# Substitutions in a minibinder against a Chloroflexota deacylase

The target was a Cys-tRNA(Pro)/Cys-tRNA(Cys) deacylase from Chloroflexota, possibly a single domain of it.

Target sequence: MPPSKPPAVRLLEARKVPHRLIRFDPAIRSAVDVAREAGVEPARVLKTLVLEPEPPQRKPVLLMVPATIEVDLKQLAAVLGLKRLRMARHADAERMTGLEVGGISALALAGKGFPALVDAAALRHATVFVSAGVRGADIELAPADLVAVTGARAVDLRPGTSAE

Starting binder, 81 residues: GMSDEEVVRRARELHERLRRRLEREYERRIAAAKDKPAARRRAENVREALRIQGEAFEELPPAEKRRFAERMVDFSNRASQ

This is the structural model for those sequences.
């Protein structure tokens, strides 16, 4: 029997958003390896980080960034006016989202009240790739549609010239 | 077929037309949501994303503009809705 449609595909079809589903070995869990397997520039494949703000909020913050980017969470917290941000532990990320690590998707979580952020660098491509909500499946779509569906705020994550 | 310059020009026109249509749609949504701050902020986020994308495209070197155009066409031919 064919595998069931990933959660994000159902949402995009219902909203009539142009997209392309790609499938790969579900044992691949890193966005860089997905890019390699799919033959796509790593900068166009986004990973989704689950961030816990201080003071605590009802939902964690989802941050979509290119696979090649390491995020300075202290800098991001300052940009957002928060005291602190930290990466959720894998078990907590899975509990809070209902999705498996390696398959966490801001598209699949759209409309469920998760605040979303996207690296402004991702908006510069014709299309980007994000998880479909399950391991082994990504969705290609236009960045403007990604923002429209997720409501994500663009943030500039380029390393700052710190005064230190 | 068409020359490389004509392919890029047509893809640029398509990209700009779609972006401007979306910008107009989201301007209307922002105006309609003036009494709903959260909805207004979400629509403003989309407007800002469209602005960033437009500026980024114009800054691309010619070879990168061509690659961008080729990706738009390939995606358009392969995408589901």
């Amino acid at each position: 029997m064919p595998p069931s449609k990933p959660p994000a595909v159902r949402l995009l079809e219902a909203r009539k958003v142009p997209h392309r589903l790609i499938r790969f070995d579900p044992a691949i869990r890193s966005a860089v390896d997905v890019a390699r397997e799919a033959g796509v520039e790593p900068a166009r494949v986004l990973k989704t980080l689950v961030l816990e703000p201080e003071p605590p909020q009802r939902k964690p913050v989802l941050l979509m960034v290119p696979a090649t980017i390491e995020v300075d969470l202290k800098q991001l917290a300052a940009v957002l006016g928060l005291k602190r941000l930290r990466m959720a532990r894998h078990a907590d990320a899975e509990r809070m989202t209902g999705l498996e690590v390696g398959g966490i998707s801001a598209l699949a979580l759209a409309g469920k009240g998760f605040p979303a952020l996207v690296d402004a660098a991702a908006l510069r491509h014709a299309t980007v790739f994000v998880s479909a909500g399950v391991r082994g499946a990504d969705i290609e779509l236009a960045p403007a549609d990604l923002v429209a569906v997720t409501g994500a705020r663009a943030v500039d994550l380029r390393p700052g010239t710190s005064a230190e | 077929g068409m020359s490389d310059e004509e392919v890029v020009r047509r893809a640029r026109e398509l990209h700009e037309r779609l972006r401007r249509r979306l910008e107009r749609e989201y301007e209307r949504r922002i105006a309609a949501a003036k009494d709903k701050p959260a909805a207004r902020r979400r629509a403003e986020n989309v407007r800002e994303a469209l602005r960033i994308q437009g500026e980024a495209f114009e800054e691309l070197p010619p070879a990168e503009k061509r690659r961008f155009a080729e990706r738009m066409v390939d995606f358009s031919n392969r995408a589901s809705q």

The site spanned target residues around P18, the stretch from L123 to T127, and the region from E140 to R153. All structures and binding effects here came from computation, not experiment. Each design was made from, and compared with, the best so far, called the reference. Substituted residues are the binder's, and their contact partners are the target's.

## Design 1

The substitutions were R to E at position 17, S to A at 76 and Q to R at 81. Only Q81 had a steady contact, with P18. The set was predicted to leave binding intact. None of the new residues engaged the target, and the starting binder remained the reference.

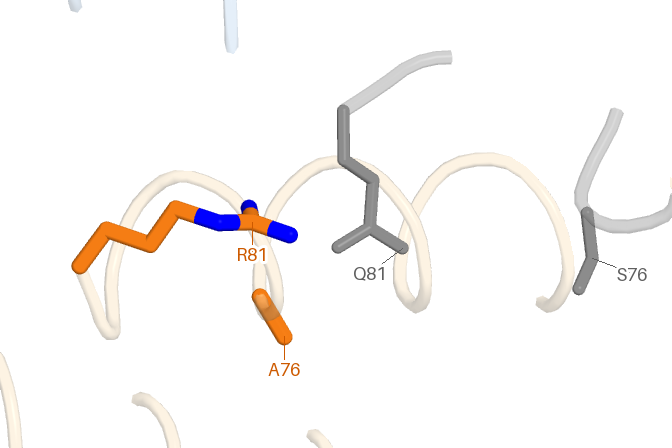
Q81R and S76A, with old side chains gray and new ones orange; target residues, blue in close-ups, are too distant to appear. Only one of the repeated predictions is pictured each time, with dashes for its possible hydrogen bonds; the text goes by what most predictions agree on, which may be fewer bonds.

## Design 2

L to V at position 14, which had no steady contact, accompanied Q to R at 81, beside P18. The pair increased predicted affinity and became the reference. R81 lay against P18, while binder N45 and Q53 gained hydrogen bonds to the backbone of A152 and H125, respectively. V14 made no contact, so any effect it had was probably indirect.

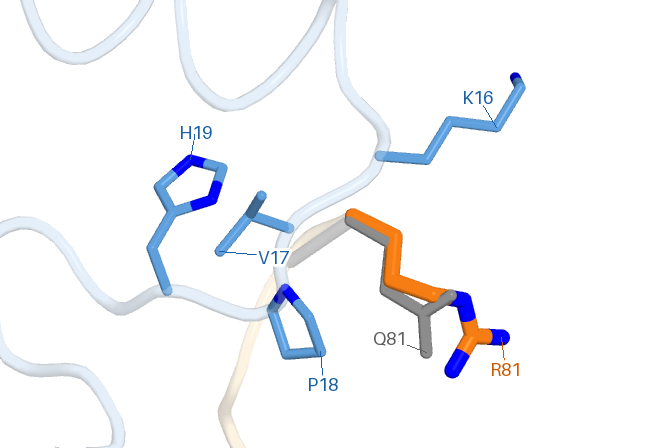
Q81R beside target K16, V17, P18 and H19.

## Design 3

N to R at position 45 came with A to P at 79. N45 had hydrogen-bonded to the G151 and A152 backbone, and A79 had touched P18 and H19. The modelled complex was destabilized, and the reference stayed. The binder shifted, R45 lost the A152 bond, and P79 lost contact. Short asparagine may fit this backbone better, though proline could also be responsible.

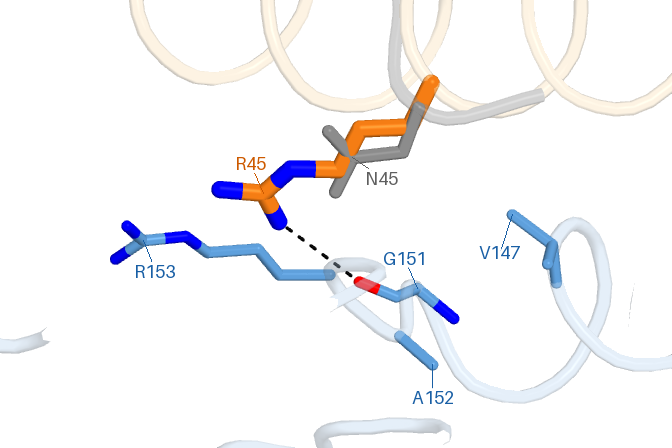
N45R with target V147, G151, A152 and R153.

## Design 4

F to M at position 68 replaced a ring resting on H125 and A126. This rendered the binder more potent in prediction, making it the reference. M68 touched only A126 and the binder repositioned: its E55 formed a salt bridge with R124, and its R71 left both E41 and the like-charged R44. Flexible methionine may have allowed a better seating.

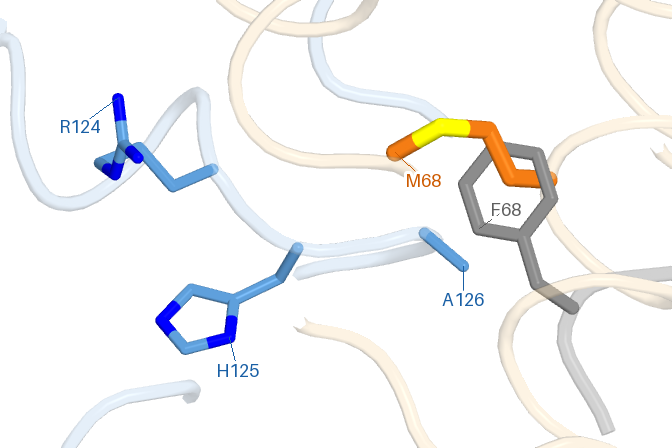
F68M with target R124, H125 and A126.

## Design 5

The substitutions were E to D at position 48, E to R at 59 and R to E at 67. E48 had grazed A154, E59 had paired with R124, and R67 had touched A126 and T127 near R44. The interface was predicted to bind no differently, so the reference stayed. Salt bridges to R124 disappeared and E67 neared the like-charged E140, but new backbone hydrogen bonds from binder Q53 and E64 may have compensated.

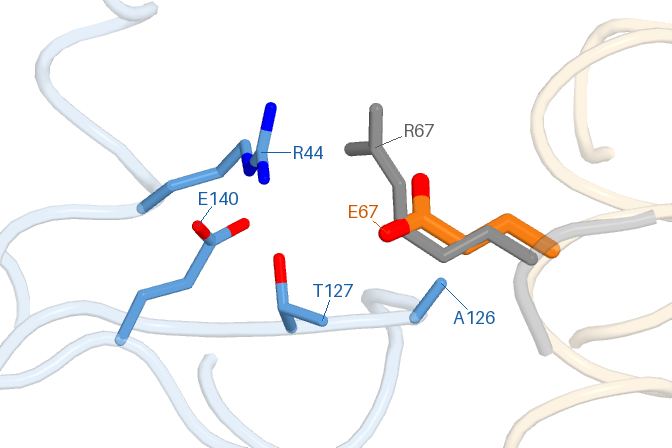
R67E with target R44, A126, T127 and E140.

## Design 6

Y to M at position 26, which had no steady contact, joined A to G at 56, which sat against R124. A large decline in predicted binding followed, and both were discarded. G56 hardly reached R124, and binder E59 lost its salt bridge there. Glycine removes a methyl group and tends to loosen helices, a plausible contribution.

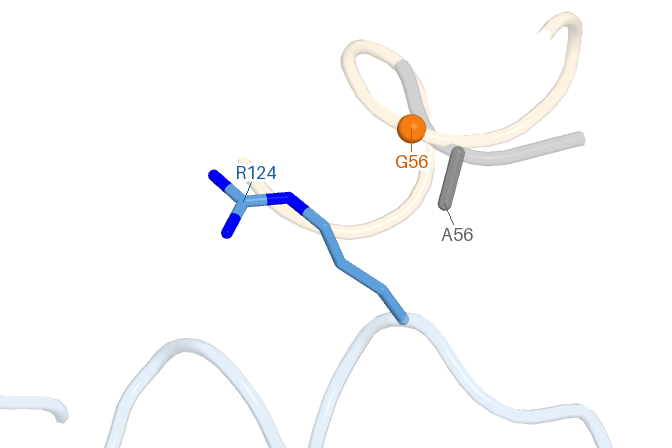
A56G beside target R124.

## Design 7

This design combined A to G at position 49, R to F at 71 and F to H at 75. A49 had touched V147; R71, T127 and A142; and F75, A144, D145 and A148. The set lowered predicted binding and was dropped. F71 added P18, but G49 lost V147 and H75 kept only A144, suggesting that reduced nonpolar packing outweighed the gain.

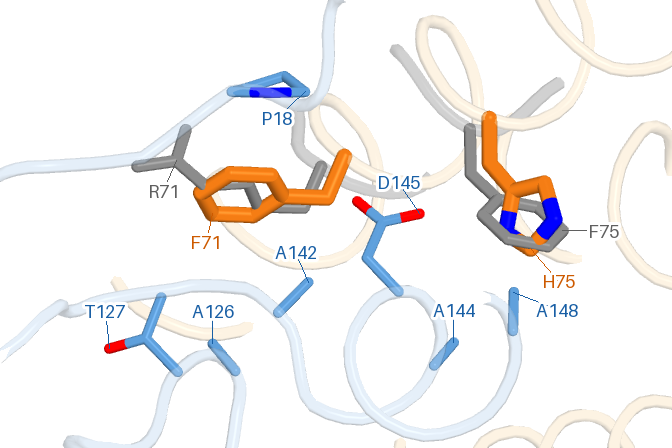
R71F and F75H with target P18, T127, A142, A144, D145 and A148.

## Design 8

A to V at position 79 altered a residue with no steady contact in the current reference. Computed affinity was essentially unaltered, and the reference stayed. Valine also made no contact, which probably explains the tolerance.

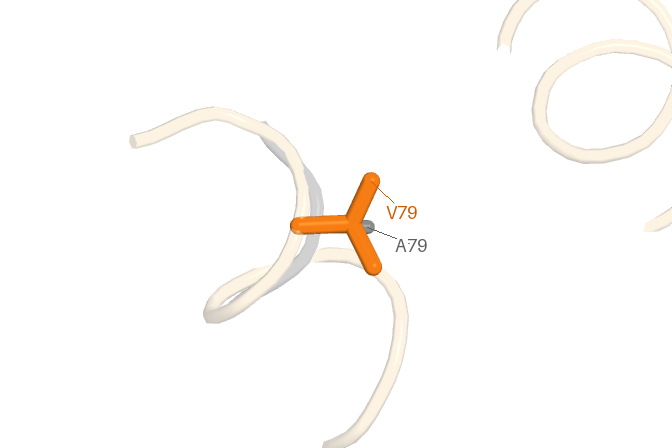
A79V, with no target residue near enough to draw.

## Design 9

A to G at position 56, against R124, was now tried alone. It destabilized the modelled complex and was dropped. Position 56 lost contact, the binder's E59 salt bridge vanished, and its Q53 released the H125 backbone. Alanine probably helps seat this helix. The decline was smaller than in design 6, hinting that the substitution at 26 had added to it.

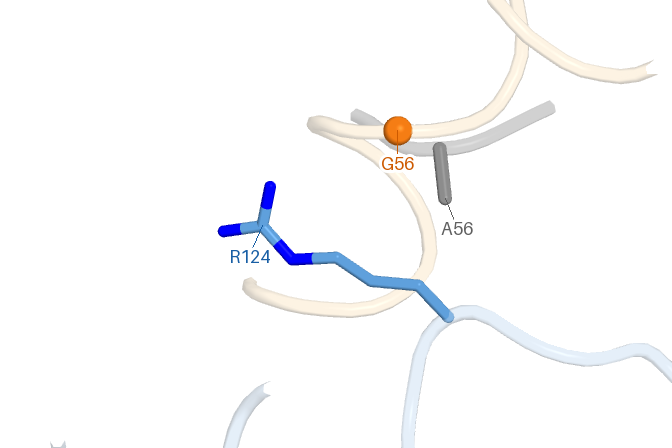
A56G alone, beside target R124.

## Design 10

The substitutions were R to W at position 71, F to L at 75 and R to F at 78. R71 had touched T127 and A142, F75 had covered A144, D145 and A148, and R78 had lain on V17 and P18 while pairing with D145. The binder was predicted to be less potent, so the reference stayed. W71 spread across P18, H19, T127, E140 and L141, but L75 only brushed P18 and F78 lost contact. Tryptophan apparently could not offset the lost packing and salt bridge.

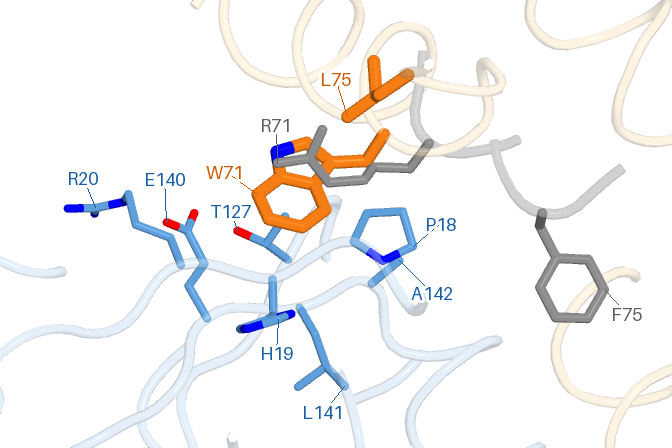
R71W and F75L with target P18, H19, T127, E140 and L141.

## Design 11

S to T at position 3 accompanied R to V at 42 and Q to R at 53. S3 had no steady contact, R42 had touched G151 and bonded to the A148 backbone near R15, and Q53 had bonded to the H125 backbone. The modelled interface bound better, and this became the reference.

R53 lay along H125 and A126 and hydrogen-bonded to the A126 backbone, while its own backbone bonded to that of L123. V42 kept G151 without a like charge near R15. The binder shifted, bringing its R21 to P18 and D145 and its L22 to A144. Arginine's reach and the relieved repulsion could both have helped.

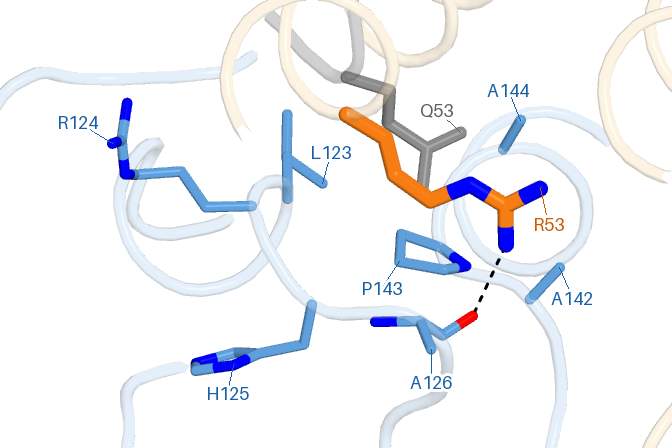
Q53R with target L123, R124, H125, A126 and A144.

## Design 12

The substitutions were R to M at position 21, R to K at 78 and R to G at 81. R21 had paired with D145, R21 and R81 had touched P18, and R78 had sat near R20. Predicted binding declined steeply, and the set was discarded. M21 lost contact, while K78 and G81 merely skimmed the target. Losing the salt bridge and the packing around P18 was the likely cost.

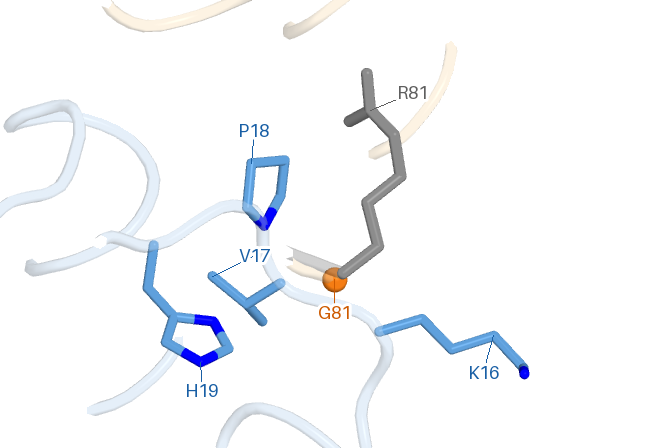
R81G with target K16, V17, P18 and H19.

## Design 13

This design combined L to M at position 22, L to I at 50 and A to L at 79. Both leucines had rested on A144, and A79 on P18 and H19. The set sharply lowered predicted binding and was dropped. All three positions lost contact, the binder shifted, and its R21 left D145. Side-chain shape apparently mattered, since every replacement was still nonpolar.

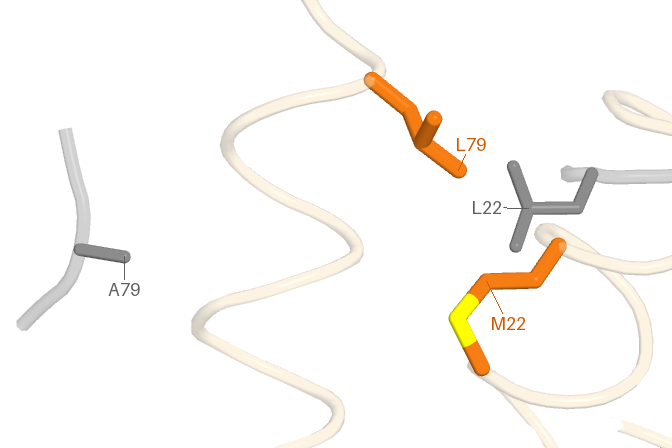
A79L and L22M, with no target residue near enough to draw.

## Design 14

Y to L at position 26 replaced a tyrosine that now touched A148 and hydrogen-bonded to its backbone. Predicted affinity barely changed, and the reference stayed. L26 made no steady contact, suggesting that the tyrosine's contacts were dispensable.

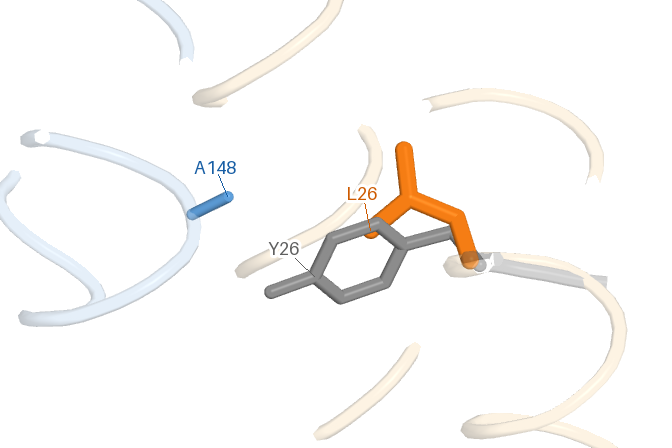
Y26L beside target A148.

## Design 15

R to E at position 53 reversed the charge of the residue engaging L123, H125 and A126. The modelled complex was strongly destabilized, and the substitution was discarded. E53 only grazed L123 and A144, and the binder shifted, losing its R21 and L22 contacts. Unlike arginine or glutamine, glutamate's side chain cannot donate a hydrogen bond to a backbone carbonyl, a likely reason.

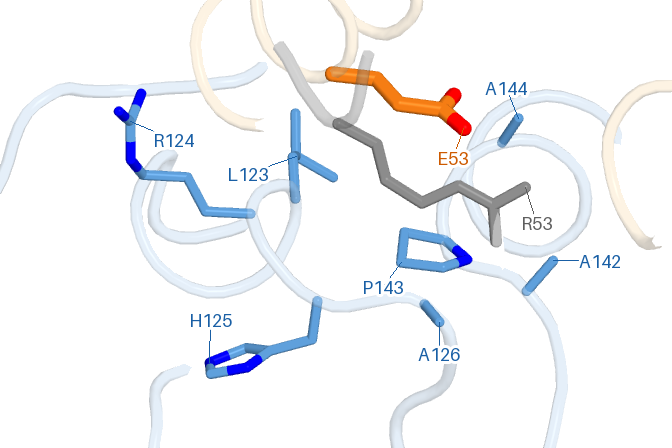
R53E with target L123, H125, A126 and A144.

## Design 16

S to D at position 80 altered a residue whose backbone bonded to that of H19. The binder was predicted to be neither more nor less potent, and the reference stayed. D80 lost the bond, so this contact near the chain's end probably contributed little.

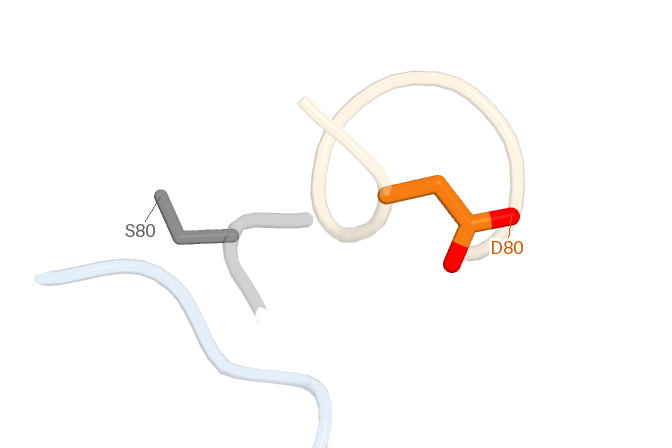
S80D, with no target residue near enough to draw.

## Design 17

V to Q at position 42 replaced a side chain touching G151. The interface was expected to bind no differently, and the reference stayed. Q42 made no steady contact and binder N45 lost its G151 bond, suggesting that valine itself was not essential.

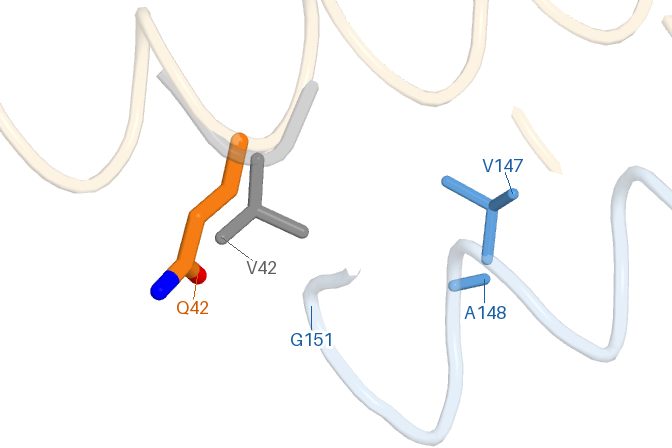
V42Q with target V147, A148 and G151.

## What this target favors

Design 11 was the best overall, with far better predicted binding than the start and a confidently modelled interface. It carried S3T, L14V, R42V, Q53R, F68M and Q81R.

Final sequence: GMTDEEVVRRAREVHERLRRRLEREYERRIAAAKDKPAARRVAENVREALRIRGEAFEELPPAEKRRMAERMVDFSNRASR

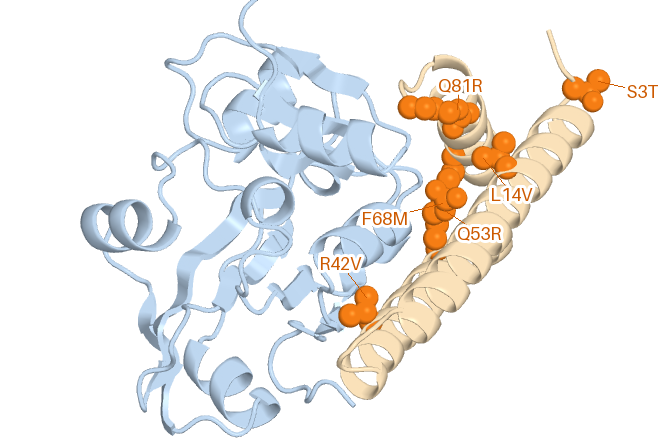
The final complex, with the target pale blue, the binder pale orange and substituted side chains as orange spheres.

The clearest evidence came from single substitutions. The predictions favor arginine at binder position 53 against the target's L123 to A126 stretch, alanine at 56 against R124, and methionine over phenylalanine at 68 beside A126.

Combined substitutions gave less certain support for keeping binder R21 paired with D145, L22 and L50 on A144, A49 against V147, and N45 bonded to the G151 and A152 backbone. They also favored keeping aromatic F75, which ended up across P18 to R20, T127, E140 and L141, along with A79 and R81 beside P18.

Binder positions 26, 42 and 80 each tolerated a single substitution. The predictions argue against glutamate at 53, glycine at 56, and trading several established contacts for one large aromatic side chain.